# Minibinder design against an Anaerolineales cupin domain-containing protein

The starting design was a 68-residue helical minibinder that could not be placed reliably on its target, a cupin domain-containing protein from an Anaerolineales bacterium.

Target sequence: MLKTVRNPVIGHWVTFLQIGAQTNGELLQIEYGVVEPENKPAIPLHMHLKCTERFEVVEGQLGVILDGERRVLGMGEQQLIPPGTPHTFWNAGDSELRFITDVRPAGELQTYWETVFGLAADGNVNAKGMPNLLQLAVVAPKADSYDPHVPVIMTKLLVFVLGGIGRLWGYKAKYPKYSAVAASPD

Starting binder sequence: MSRRLRRFLRRLFELMLRFYRRYFERRGYDDDEIRDYLRNSDLFQDFIDALGGEDFDDVFNRYFRRRR

Predicted structure:
Amino acid sequence: MLKTVRNPVIGHWVTFLQIGAQTNGELLQIEYGVVEPENKPAIPLHMHLKCTERFEVVEGQLGVILDGERRVLGMGEQQLIPPGTPHTFWNAGDSELRFITDVRPAGELQTYWETVFGLAADGNVNAKGMPNLLQLAVVAPKADSYDPHVPVIMTKLLVFVLGGIGRLWGYKAKYPKYSAVAASPD
Amino acid sequence: MSRRLRRFLRRLFELMLRFYRRYFERRGYDDDEIRDYLRNSDLFQDFIDALGGEDFDDVFNRYFRRRR
């Protein structure tokens, strides 16, 4: 049985299909779902510095902003997202969106989704479905995610300082509660 | 959130704003361009929310008010 994590505040879910532990760190493959149509992305514009992502639509219409250009992808269409490319996405259709995301190399993005969506399911997020500033600073390195409107050096400095403070206040990047809820091992 | 933690976050926010100012002014950005840049920054908004949800323009004007 596959593990699914949900963010009910924004109506998003993630099912882990293949994880880094199974692929020698070379691939994280997830199915991403967006339950309701969206007028704008719920996920902020961001970029990854150390991985390539690839989207492939399974059902619905995937809106993508990629390096400032808007595109809409239908079933079976794909979009490669190279490292350092500002992007975000939304459900541009009129029904539930489902798409596959391949992340190469896997990095630690699985932990990010587990923590952030786990916190959201427990109600420990703001109205945008994101944890508070200190919790975010602690877990954000797992996502290798950068706001393109913030100089990278500043992001690294702030994450170092705020993350340190966050850990002292008891925030963690990984919680056993959210990471240990794997499917039955057989 | 504790009063002590809020005070610390405010000082950190002020240091971040000083960094933004120097960084972008060295690159030729004027105050309006920096304002637009920060308005689109989720990090800046997260700090404002953590500090009590002040209005963006009030915060920007308080820190970036010019002395020219």
């Amino acid at each position: 049985m596959l593990k699914t994590v949900r963010n009910p505040v924004i109506g998003h879910w993630v099912t882990f299909l293949q994880i880094g532990a199974q692929t020698n760190g070379e691939l994280l493959q997830i199915e991403y779902g967006v339950v309701e149509p969206e007028n704008k992305p719920a996920i902020p514009l961001h970029m990854h510095l150390k991985c390539t992502e690839r989207f492939e639509v399974v059902e619905g219409q995937l809106g993508v902003i990629l390096d400032g250009e808007r595109r809409v992808l239908g079933m079976g269409e794909q979009q490669l997202i190279p490292p350092g490319t500002p992007h975000t996405f939304w459900n541009a259709g009129d029904s539930e969106l489902r798409f596959i995301t391949d992340v190469r190399p896997a990095g630690e993005l699985q932990t990010y989704w587990e923590t952030v969506f786990g916190l959201a399911a427990d109600g420990n997020v703001n109205a945008k479905g994101m944890p508070n500033l200190l919790q975010l600073a602690v877990v954000a390195p797992k996502a290798d995610s950068y706001d393109p409107h913030v100089p990278v050096i500043m992001t690294k400095l702030l994450v170092f300082v705020l993350g340190g403070i966050g850990r002292l206040w008891g925030y963690k990047a990984k919680y056993p509660k959210y990471s240990a809820v794997a499917a039955s091992p057989d | 959130m504790s009063r002590r933690l809020r005070r610390f976050l405010r000082r950190l926010f002020e240091l971040m704003l000083r960094f933004y100012r120097r960084y972008f002014e060295r690159r030729g950005y004027d105050d309006d361009e920096i304002r637009d840049y920060l308005r689109n920054s989720d990090l800046f908004q997260d700090f404002i929310d953590a500090l009590g949800g002040e209005d963006f323009d009030d915060v920007f004007n308080r820190y970036f008010r010019r002395r020219r």

All structures and binding effects described here were computed, and none was tested experimentally. Each variant was made from, and compared with, the baseline, meaning the best binder up to that point.

## 1. Y20F

Y20F was predicted to weaken binding and was dropped. It removed the hydroxyl from an aromatic side chain in binder helix 1. Neither version docked convincingly, so no contacts explained the difference.

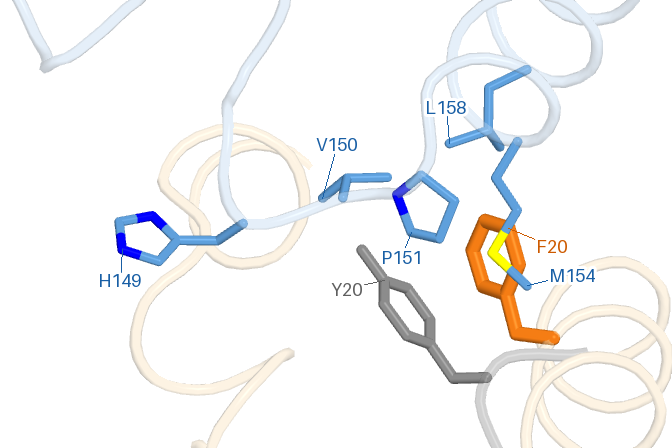
Y20F, with the old side chain in gray, the new one in orange, and target H149, V150, P151, M154 and L158 in blue. Dashes in these pictures mark polar contacts in a single prediction; the text counts only contacts that most of the models share.

## 2. Y20L

With Y20L, predicted affinity rose sharply. The previously unplaced binder now took a defined position, with L20 against target V150 and M154. Leucine may have fitted this hydrophobic patch better than either larger, flat aromatic ring. This variant became the baseline.

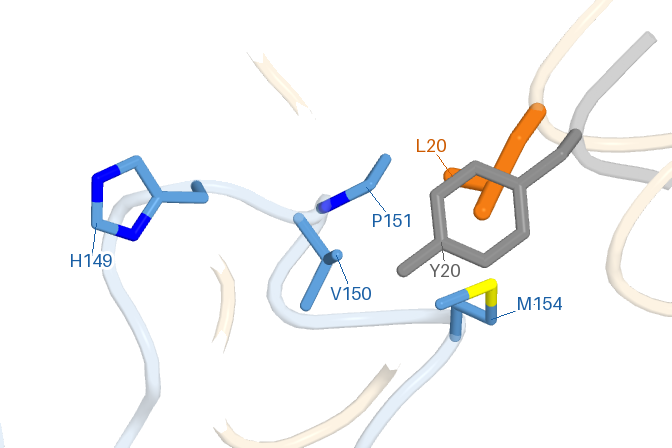
Y20L beside target H149, V150, P151 and M154.

## 3. M16Q/L20R

M16Q/L20R was predicted to be severely damaging and was rejected. In helix 1, M16 had contacted target M154 and L158, and L20 had met target V150 and M154; afterward the binder had no reliable placement. Polar and charged groups probably suited this greasy surface poorly, though neither mutation could be blamed individually.

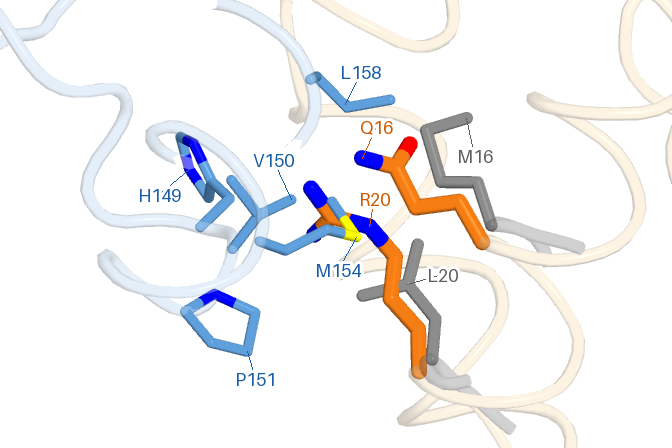
M16Q/L20R laid onto the earlier design's pose, near target V150, M154 and L158.

## 4. D46G

D46G was predicted to strengthen binding greatly and was carried forward. In helix 3, D46 had only grazed target L136, and G46 only grazed target L133. The binder shifted, however: its Y37 traded a hydrogen bond to the backbone of target P148 for one to D147 and settled against target D147 and V150, while binder N40 lost its contacts with target H149. Removing a charge beside the leucines may have allowed a better seating.

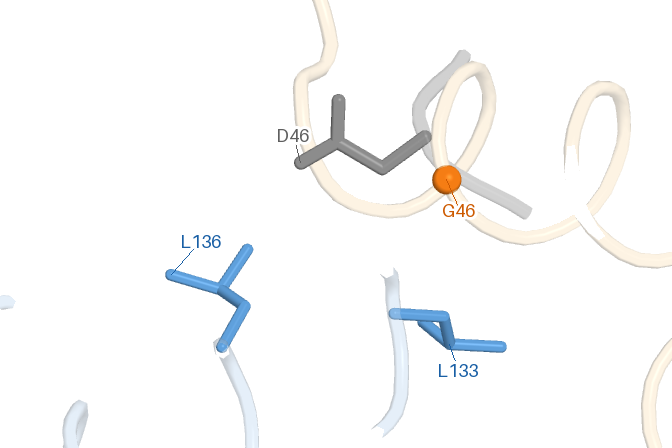
D46G with target L133 and L136.

## 5. F19Y/R39H

F19Y/R39H left predicted affinity essentially unchanged, and the baseline stood. Y19 in helix 1 met target P151 and M154, as F19 had. H39 in helix 2 kept the hydrogen bond to target K128, plausibly because it came from the binder's backbone. Binder Y23 gained contact with target H149, while binder M16 and L20 lost some packing.

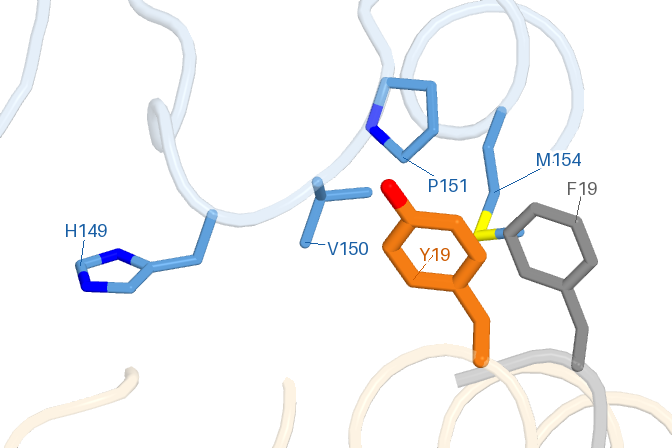
F19Y near target H149, V150, P151 and M154.

## 6. Y37I/L43F

Y37I/L43F was predicted to be advantageous, and both mutations entered the baseline. In helix 3, L43 had scarcely reached target L133 and L158, whereas F43 nestled among L133, L136, A137, L158 and V159. Binder F47 also gained contact with target L158. In helix 2, I37 retained contact with target H149 but lost the tyrosine's interactions with D147 and V150. Fuller hydrophobic packing may have outweighed those losses, but neither mutation was tested alone.

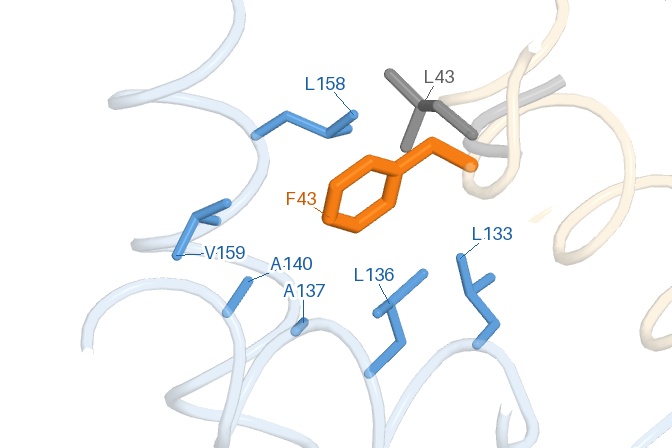
L43F among target L133, L136, A137, A140, L158 and V159.

## 7. M16T/S41N

M16T/S41N was predicted to be tolerated, without benefit, and was not kept. T16 touched target M154 but, unlike methionine, missed L158. Binder loop position 41, previously without a steady partner, hydrogen-bonded to target D147, as did binder D49 to target N126. Reduced packing by binder F24 and F43 may have offset these bonds.

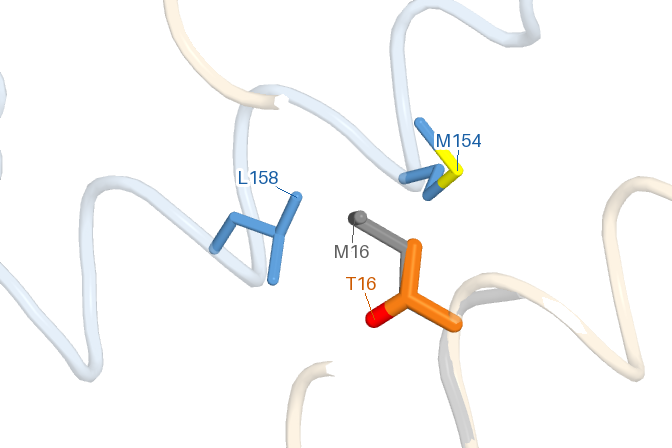
M16T beside target M154 and L158.

## 8. N40Q

Predicted affinity fell steeply with N40Q, which was discarded. In helix 2, N40 had brushed target P44 and K128; Q40 lay against target H149 and formed a backbone hydrogen bond to it. The binder moved, gaining contacts around target D147, H149 and P151 but losing those of binder L5, F24 and R39 with target I165, V150 and K128, respectively. The new seating apparently cost more than it supplied.

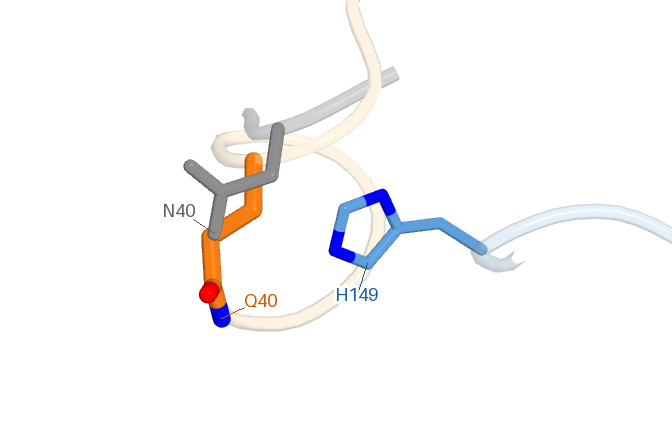
N40Q near target H149, with the old binder laid onto the new pose.

## 9. M16T

M16T alone made little difference to predicted affinity, so the baseline kept methionine. The shorter threonine only skimmed target M154 and L158, where methionine had packed, and binder F43 exchanged target L158 for L162. Close packing at position 16 therefore seemed dispensable.

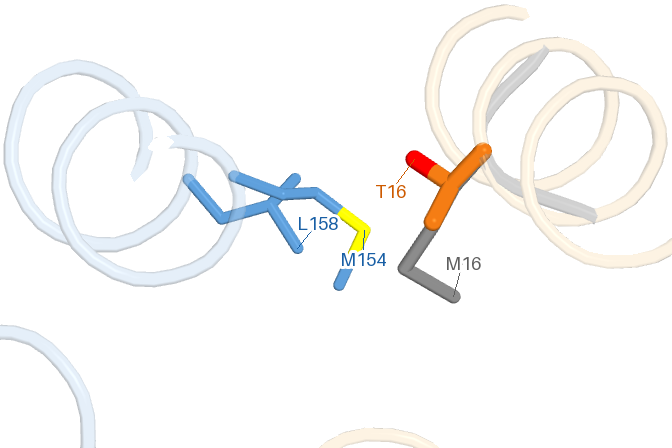
M16T with target M154 and L158.

## 10. D30S

D30S was predicted to be neutral and was not adopted. Neither side chain at this binder loop position made lasting contact with the target, which probably explained why the lost charge mattered so little.

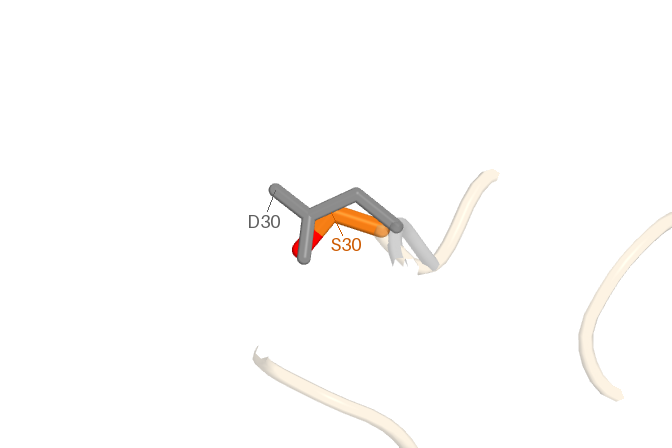
D30S, with no target residue close enough to be drawn.

## 11. F47L

The F47L variant was expected to be a much weaker binder and was rejected. In helix 3, F47 had spanned target L133, L158 and L162, while leucine reached only L133. The broad ring was probably needed to bridge these separate stretches of target helix.

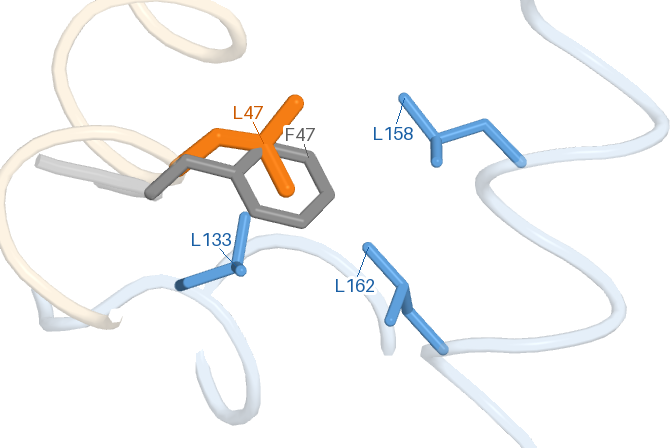
F47L facing target L133, L158 and L162.

## 12. D42I

With D42I, predicted affinity held about level, and the baseline was unchanged. D42 in helix 3 had rested on target M130, and isoleucine added target P44 and L136. The contacts did not explain why this extra hydrophobic packing brought no gain.

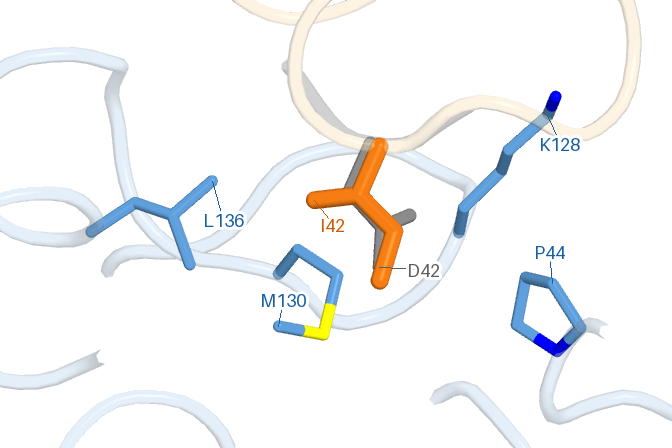
D42I near target P44, K128, M130 and L136.

## 13. M16A/F43E

M16A/F43E was predicted to weaken binding drastically and was discarded. Binder M16 had covered target M154 and L158, and binder F43 had filled the pocket around target L136 and V159; the variant no longer docked reliably. Because threonine had been tolerated at position 16, a carboxylate facing that pocket was the likelier cause, although it was not tested separately.

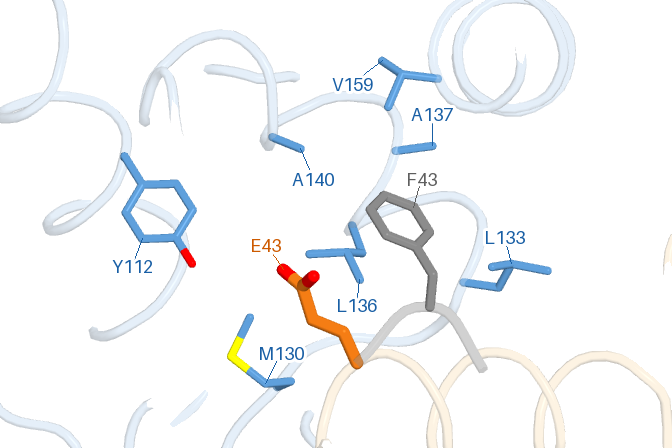
F43E laid onto the earlier design's pose, near target L133, L136, A137, A140 and V159.

## 14. F47M

Predicted affinity was lower with F47M, so phenylalanine stayed. Like leucine, methionine kept target L133 but lost L158 and L162. New contacts from binder Y29 to target H149 and binder F43 to target A140 may have softened the loss. Hydrophobicity alone again appeared insufficient at position 47.

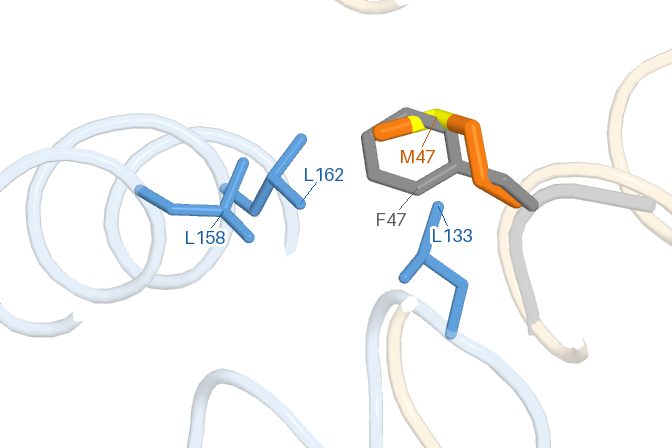
F47M facing target L133, L158 and L162.

## 15. G46Y

G46Y was predicted to be damaging and was not kept. Where glycine had hardly met the target, tyrosine lay against target N132, L133 and L136 and hydrogen-bonded to the backbone of P131. The binder shifted, gaining contacts with target H149 and P151 but losing the same binder L5, F24 and R39 interactions as with N40Q. Together with D46G, this suggested that a side chain here could obstruct the preferred seating.

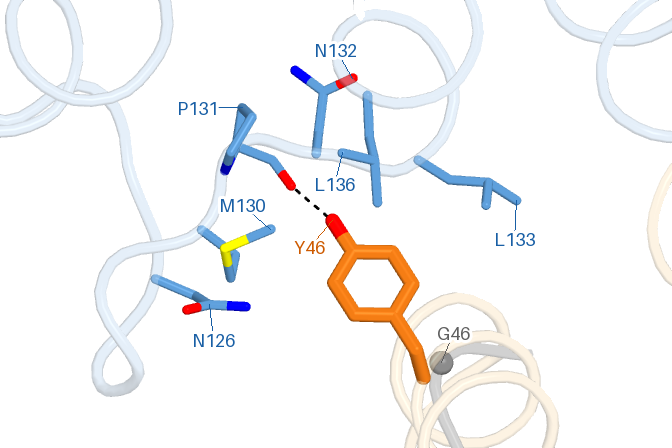
G46Y near target P131, N132, L133 and L136, with the old binder laid onto the new pose.

## The final design

The best design combined Y20L/Y37I/L43F/D46G. Its predicted affinity was far higher than that of the start, and its interface was modeled with confidence.

Final binder sequence: MSRRLRRFLRRLFELMLRFLRRYFERRGYDDDEIRDILRNSDFFQGFIDALGGEDFDDVFNRYFRRRR

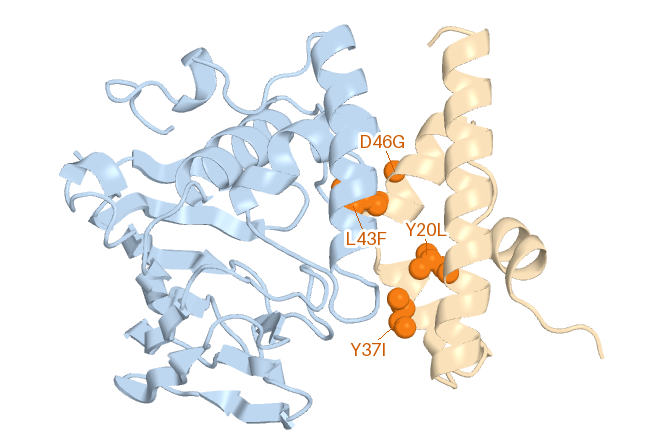
The final complex, with the target in pale blue, the binder in pale orange and the side chains that differ from the start as orange spheres.

## What this target wants from a binder

The predictions favored a mostly hydrophobic face built from binder helices 1 and 3. On helix 3, they favored phenylalanine at 47 to bridge target L133, L158 and L162, glycine at 46 to leave room, and phenylalanine at 43, introduced together with I37, to fill the neighboring pocket. On helix 1, they favored leucine at 20 against target V150 and M154. Binder L5, F8 and L12, which were never varied, extended this face along the target helix from L158 to W169. Binder positions 16, 19, 30, 39, 41 and 42 accepted some change.

The predictions disfavored aromatic rings at binder position 20, leucine or methionine at 47, aspartate or tyrosine at 46, and glutamine at 40. Charges at 20 and 43 also looked unfavorable, though each was seen only in a double mutant. Extra hydrogen bonds or contacts did not reliably raise predicted affinity, especially when they displaced the binder from its hydrophobic seat.